# Nanobody substitutions against an archaeal transcription elongation factor

Target sequence: MARRKRRKIKVYKRKLPSIFVCPQCGHQSISVNFENSSNSGDLKVAIVKCGFEECGLSDTFEVPKRYEKVDAYCKFVDRFNSGEIG

Starting nanobody: QVQLQESGGGLVQAGGSLRLSCAASGSDTYLVYMGWYRQAPGKEREQVAGIRGKRYTRYADSVKGRFTISRDNDTVYLQMNSLKPEDTAVYYCAAGTEVYGPYFDYYDYWGQGTQVTVSS

Computed backbone of the complex, before any changes:
Amino acid sequence: MARRKRRKIKVYKRKLPSIFVCPQCGHQSISVNFENSSNSGDLKVAIVKCGFEECGLSDTFEVPKRYEKVDAYCKFVDRFNSGEIG
Amino acid sequence: QVQLQESGGGLVQAGGSLRLSCAASGSDTYLVYMGWYRQAPGKEREQVAGIRGKRYTRYADSVKGRFTISRDNDTVYLQMNSLKPEDTAVYYCAAGTEVYGPYFDYYDYWGQGTQVTVSS
Repeated sequence: MARRKRRKIKVYKRKLPSIFVCPQCGHQSISVNFENSSNSGDLKVAIVKCGFEECGLSDTFEVPKRYEKVDAYCKFVDRFNSGEIG
Repeated sequence: QVQLQESGGGLVQAGGSLRLSCAASGSDTYLVYMGWYRQAPGKEREQVAGIRGKRYTRYADSVKGRFTISRDNDTVYLQMNSLKPEDTAVYYCAAGTEVYGPYFDYYDYWGQGTQVTVSS
């Protein structure tokens, strides 16, 4: 049996993580921050960065204001996998 | 161990609507990726719609404007409107718990599928 735990412990669902795994280097080092968009009340700017020194992957893009960090992270990973980052 | 159970499939006339549901159970962690795939006879399985995180949605071009994916915790729905015979397929629910790695669309868990048949 794959070892994470030998016996499953019942755990209620909790908040989504705020630091994510980097799709390039694999470290849990991706942070997401939001800033206001200059011309739209419906959008904000997501700033996504890998904090691992030797990686440094980053991206910046607009998202709807209702987006949470996990949503911006998923868009970031999508953009990475499609070759739009870099 | 995550288990996915689809429901809501069936036979419908062209132009009609169906709503698929998929309930996930047995997950100790948040299911970051949930979505729907379909496979028609003789064709490869294709993504229909997905939700990543809470609100990041994607749709296949062939269903945009007709299908709407939505999510309530560990239950995902697919509202299918303006159905066409070409939408006939087995629809599979899929989910994943990982929020990392180079394969964003990799789903670890799959349901058994529910048949959708659209007659002309």

The site on the elongation factor comprised a helical face from Val70 to Asn81, the adjoining Arg66–Glu68 loop, and an N-terminal loop region between Arg6 and Pro23. Residues were numbered sequentially along each chain, not by an antibody scheme. All structures and binding outcomes were computed, and none was tested experimentally.

## The CDR loops

The starting nanobody served as the current lead but had no reliable pose, so its contacts were unknown. The first variant combined Gly53→Ser in CDR2 with Phe104→Tyr in CDR3. It was predicted to bind more loosely. Its placement also stayed uncertain, leaving no contacts to explain the decline.

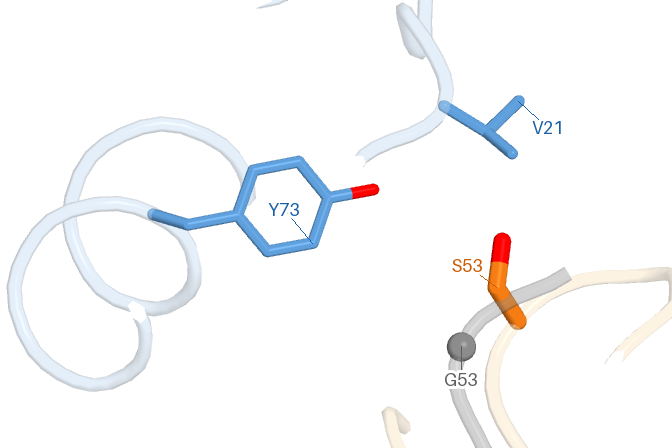
Gly53→Ser near target Val21 and Tyr73, with the old binder laid onto the new pose; in close-ups the old side chain is gray, the new one orange and target residues blue. In every panel, a dashed line is a polar contact in that particular model; only those that persist from model to model count as bonds in the text.

Tyr56→Trp enlarged a CDR2 aromatic that likewise had no known partners. It made the modelled binding worse, again without a dependable pose to show why.

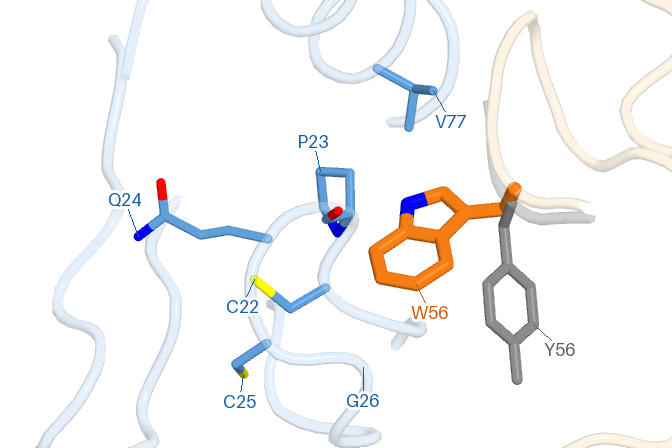
Tyr56→Trp near target Cys22–Gly26 and Val77, with the old binder laid onto the new pose.

Val32→Leu in CDR1 was paired with Arg52→Lys in CDR2, neither old residue having assignable contacts. Carrying both, the nanobody was predicted to be a far stronger binder, and it became the current lead. A defined pose emerged: Lys52 lay against target Cys74 and formed a salt bridge with Asp78, while Leu32 grazed target Val70. Lysine's hydrocarbon stem and charged tip plausibly suited this mixed surface, though the credit belonged to the pair.

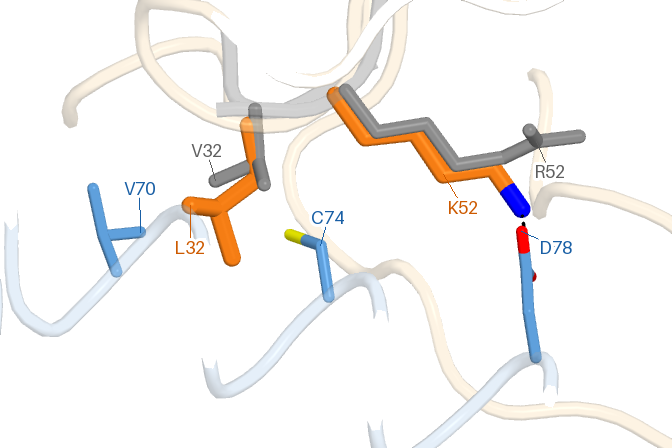
Arg52→Lys and Val32→Leu with target Val70, Cys74 and Asp78.

## Target Asp78 and Val21

Arg58→His replaced a CDR2 residue that also formed a salt bridge with target Asp78. Predicted affinity was essentially unaltered, and the substitution was not kept. His58 hydrogen-bonded to that aspartate and binder Lys52 gained packing against it, which may have compensated.

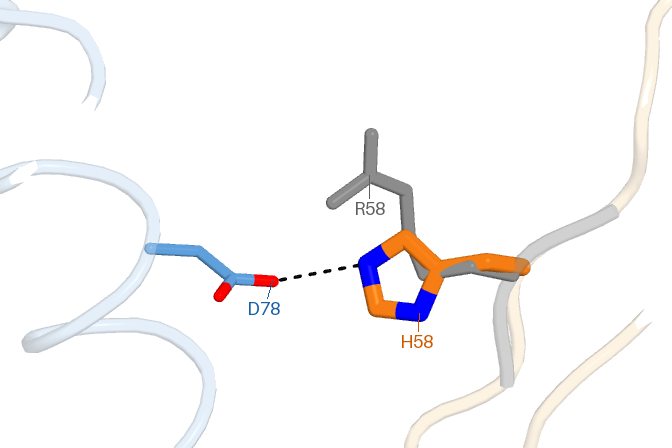
Arg58→His with target Asp78.

Tyr100→Phe removed the hydroxyl from a CDR3 ring resting on target Val21. It improved predicted binding and joined the current lead. Phe100 kept the same partner, so the contacts did not explain the gain, although a nonpolar patch may have favored a ring with no hydroxyl to desolvate.

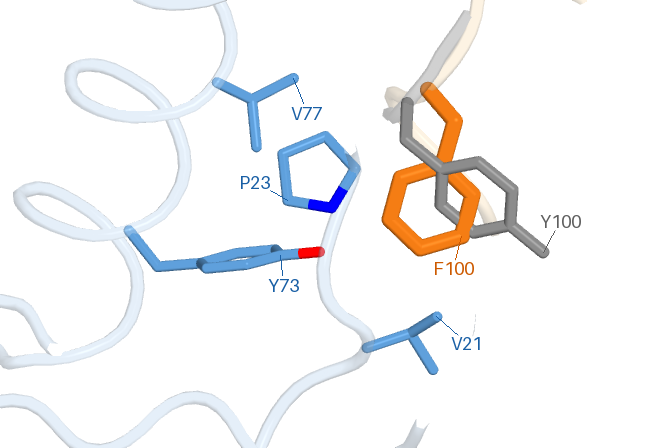
Tyr100→Phe with target Val21, Pro23, Tyr73 and Val77.

## Binder positions 52, 100 and 101

Lys52→Asn and Gly101→Ala changed the lysine on target Cys74 and Asp78, and a CDR3 glycine that brushed target Asn81. When introduced together, they severely impaired modelled binding. Neutral Asn52 still touched Cys74 but had no salt bridge, and Ala101 only skimmed target Pro23 and Asn81. The pose shifted, pulling binder Val99 off target Cys74 and Phe100 off target Val21, losses that new contacts elsewhere apparently could not offset.

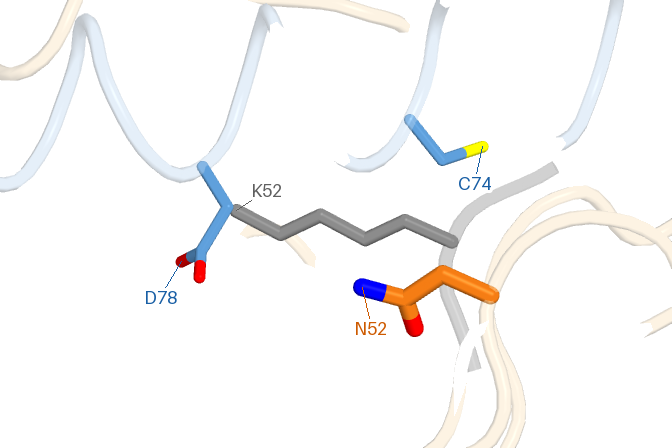
Lys52→Asn with target Cys74 and Asp78.

Lys52→Ile and Gly101→Thr placed β-branched residues at the same two positions. This variant was expected to bind much more loosely, and it had no reliable pose. Lost charge or crowding of CDR3 could each have been responsible.

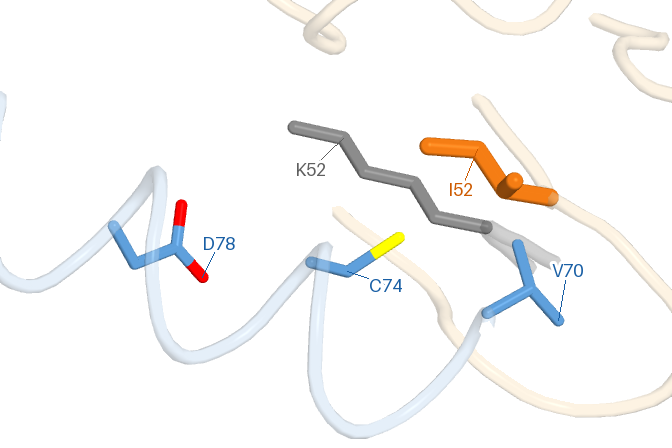
Lys52→Ile with target Val70, Cys74 and Asp78.

Lys52→Arg retained the charge facing target Asp78, while Phe100→Gly removed the ring on target Val21. The pair made predicted binding far worse. Arg52 preserved both of lysine's contacts, whereas Gly100 made no lasting contact, and binder Tyr56 and Val99 lost packing on target Tyr67 and Cys74, respectively. The missing ring was the likelier cause, though it was not tested alone.

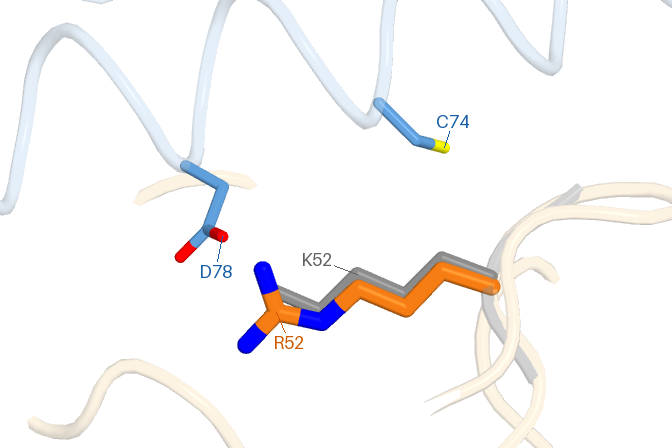
Lys52→Arg with target Cys74 and Asp78.

## The target helix and its flanking loops

The next variant combined Tyr30→Asp, Tyr56→Trp and Phe100→Trp. In the current lead, Tyr30 of CDR1 rested on target Leu16 and Phe100 on target Val21. Tyr56 spanned target Tyr67, Cys74, Lys75 and Asp78, hydrogen-bonding to the last. Carrying all three substitutions, the nanobody was computed to be a much weaker binder, with no settled pose. A charge beside leucine and two bulkier rings were all plausible liabilities.

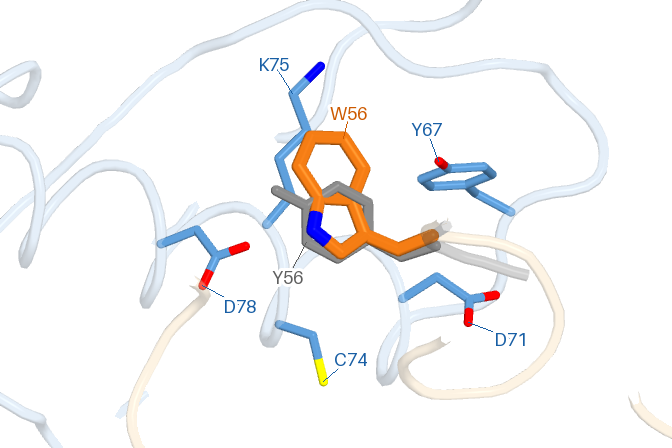
Tyr56→Trp with target Tyr67, Asp71, Cys74, Lys75 and Asp78, the variant laid onto the earlier design's pose.

Arg55→Tyr in CDR2 came with Val99→Trp and Tyr106→Glu in CDR3. Arg55 had lain along target Arg66, Tyr67 and Asp71, forming a salt bridge with Glu68 and a hydrogen bond to the Arg66 backbone, but sitting near Arg66's like charge. Val99 had touched target Cys74, and Tyr106 had no steady partner. Predicted affinity improved, and this variant became the current lead.

In a shifted pose, Trp99 packed against target Val11, Leu16, Phe20, Val70 and Tyr73, with a backbone hydrogen bond to Tyr73. Tyr55 covered target Arg66, Tyr67, Glu68 and Asp71 and kept a backbone hydrogen bond to Asp71. Binder Leu32 reached target Cys74, while Glu106 made no stable contact. Filling a hydrophobic patch and relieving repulsion probably helped, although no substitution was isolated.

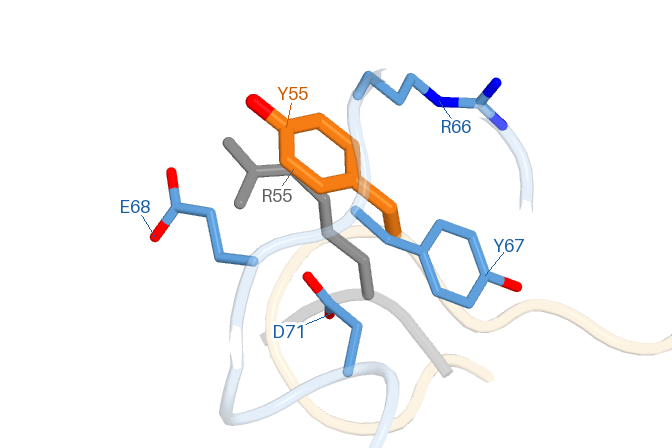
Arg55→Tyr with target Arg66, Tyr67, Glu68 and Asp71.

Asp28→Tyr, Tyr56→His and Gly101→His were then combined. Asp28 in CDR1 had packed on target Tyr12 and paired backbones with Lys13, Tyr56 had spanned target Tyr67 and the helix, and Gly101 had skimmed target Asn81. Together they sharply impaired predicted binding. His56 retained most of tyrosine's contacts, but Tyr28 and His101 made no lasting ones, and binder Phe104 left target Val77. Loosening of CDR1 and CDR3 may therefore have contributed.

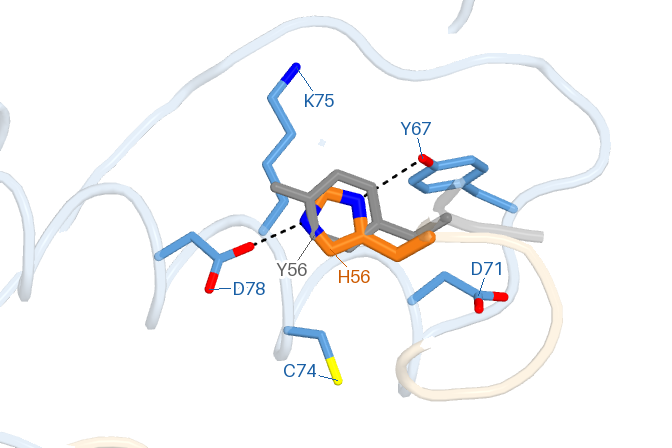
Tyr56→His with target Tyr67, Asp71, Cys74, Lys75 and Asp78.

## The target's N-terminal region

Thr29→Ile and Phe100→Met altered a CDR1 residue grazing target Val11 and Lys13, and the ring now covering target Val21 and Pro23. When introduced, they impaired computed binding. Ile29 packed on Val11, but Met100 moved to target Ile9 as the pose shifted. Binder Trp99 also reached Ile9 while losing target Leu16 and Val70. New CDR1 backbone hydrogen bonds apparently did not repay the disrupted aromatic packing.

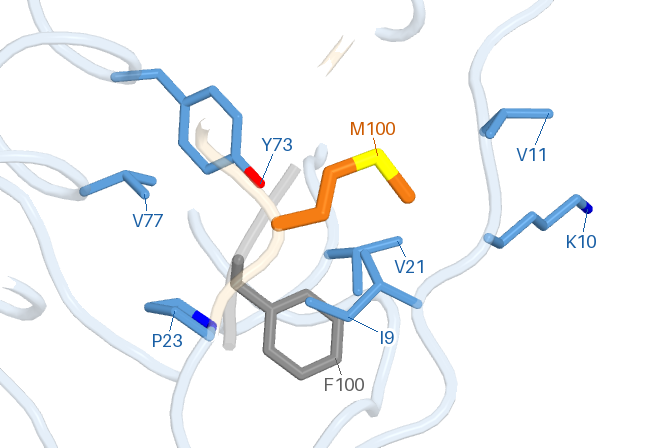
Phe100→Met with target Ile9, Lys10, Val11, Val21, Pro23, Tyr73 and Val77.

Tyr30→Arg, Lys54→Asn and Trp99→Gly involved all three CDRs. Tyr30 had packed on target Val11 and Leu16 and paired backbones with Val11. Lys54 had formed a salt bridge with target Glu68, and Trp99 had filled the hydrophobic patch. The variant was predicted to bind far more loosely and could not be placed reliably. Losing the indole was probably costly, but the other substitutions could also have mattered.

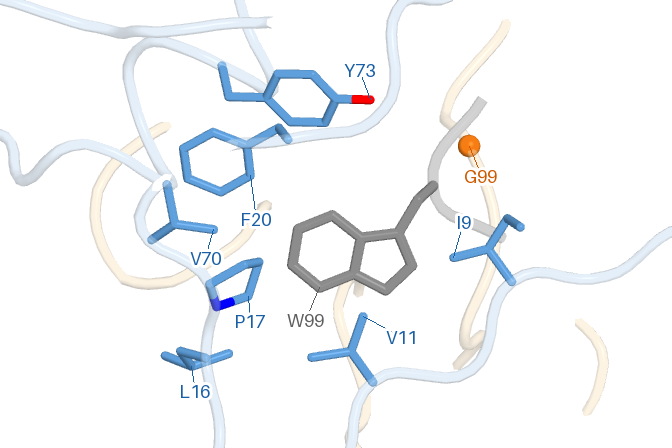
Trp99→Gly with target Ile9, Val11, Leu16, Pro17, Phe20, Val70 and Tyr73, the variant laid onto the earlier design's pose.

## CDR2 along the target helix

Tyr56→Ser, made alone, shortened the residue spanning target Tyr67, Cys74, Lys75 and Asp78. It made modelled binding much worse. Ser56 still hydrogen-bonded to Asp78 but lost all the packing. The pose shifted, breaking binder Lys54's salt bridge to target Glu68 and Tyr55's backbone bond to target Asp71. The ring thus appeared to seat CDR2 in a way that a hydroxyl alone could not.

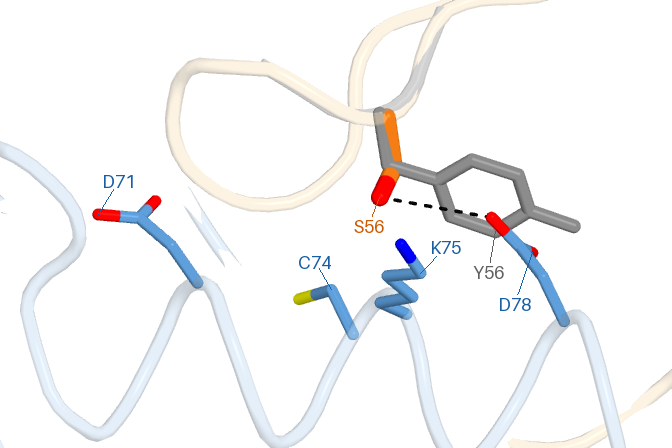
Tyr56→Ser with target Asp71, Cys74, Lys75 and Asp78, the old binder laid onto the new pose.

Lys52→Leu, Tyr55→Ser and Tyr56→Ala replaced the lysine bridging to target Asp78 and both rings lining target Tyr67 and the helix. Carrying these, the nanobody was expected to be a far weaker binder. No dependable pose remained, consistent with removing much of CDR2's contact surface at once.

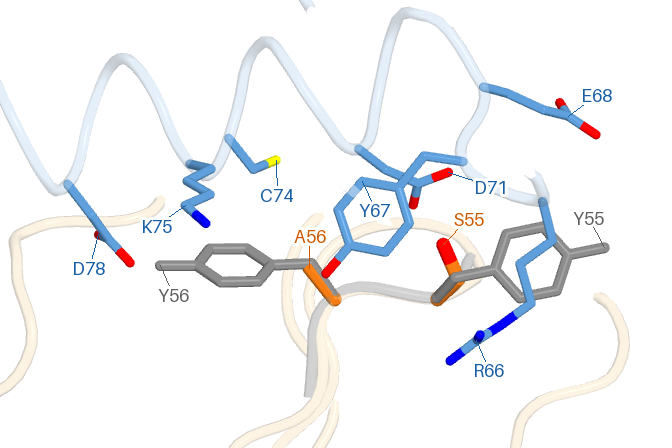
Tyr56→Ala and Tyr55→Ser with target Arg66–Glu68, Asp71, Cys74, Lys75 and Asp78, the variant laid onto the earlier design's pose.

Tyr30→Val and Gly53→Thr changed the ring on target Val11 and Leu16, and a glycine lying lightly against target Val70, Asp71 and Cys74. Predicted affinity was severely compromised. Val30 kept the backbone bond to Val11 but traded Leu16 for target Lys13. Thr53 packed on all three helix residues and hydrogen-bonded to Asp71. However, the pose shifted, and binder Leu32, Lys54 and Phe100 lost packing on target Cys74, Glu68 and Val21, respectively. Threonine may have wedged the loop outward, though the smaller residue at 30 could share the blame.

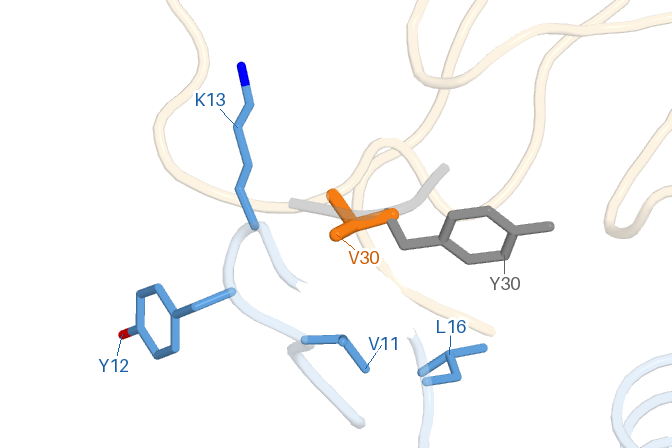
Tyr30→Val with target Val11, Tyr12, Lys13 and Leu16.

## The resulting complex

The best design carried Val32→Leu, Arg52→Lys, Arg55→Tyr, Val99→Trp, Tyr100→Phe and Tyr106→Glu. It had a confidently modelled interface and was predicted to bind far better than the starting nanobody.

Final sequence: QVQLQESGGGLVQAGGSLRLSCAASGSDTYLLYMGWYRQAPGKEREQVAGIKGKYYTRYADSVKGRFTISRDNDTVYLQMNSLKPEDTAVYYCAAGTEWFGPYFDEYDYWGQGTQVTVSS

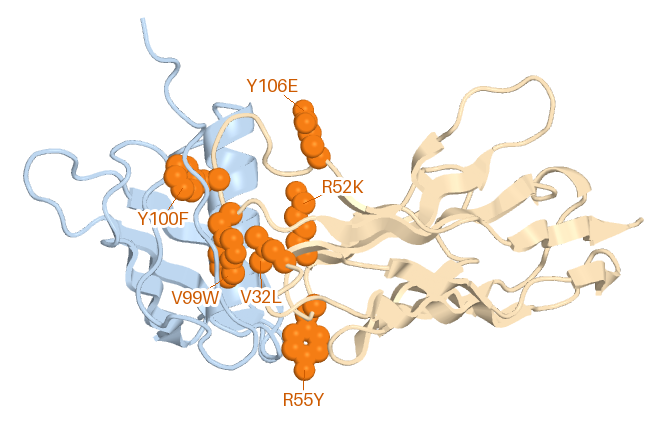
The whole final complex, with the target pale blue, the binder pale orange and side chains that differ from the start as orange spheres.

## What the predictions favored

On the target's nonpolar surface, the predictions favored aromatics: binder Trp99 in the patch around target Phe20 and Tyr73, Phe100 on target Val21 and Pro23, and Tyr30 on target Val11 and Leu16. Along the helix and its adjoining loop, they favored binder Tyr55 and Tyr56, with Leu32 against target Cys74. Single substitutions supported Phe100 and Tyr56 most directly; the other preferences rested on combined changes.

Charge pairing complemented this packing. Binder Lys52 and Lys54 met target Asp78 and Glu68, while binder Glu98 and framework Asp74 met target Arg6 and Lys13. CDR1 also held target Val11 and Lys13 through backbone hydrogen bonds.

The predictions argued against shrinking the interface aromatics or putting tryptophan at binder position 56. Variants that neutralized Lys52 or enlarged Gly53 or Gly101 also fared worse, though always alongside other substitutions. New local contacts were a poor trade when they came with displacement of the binder's established anchors.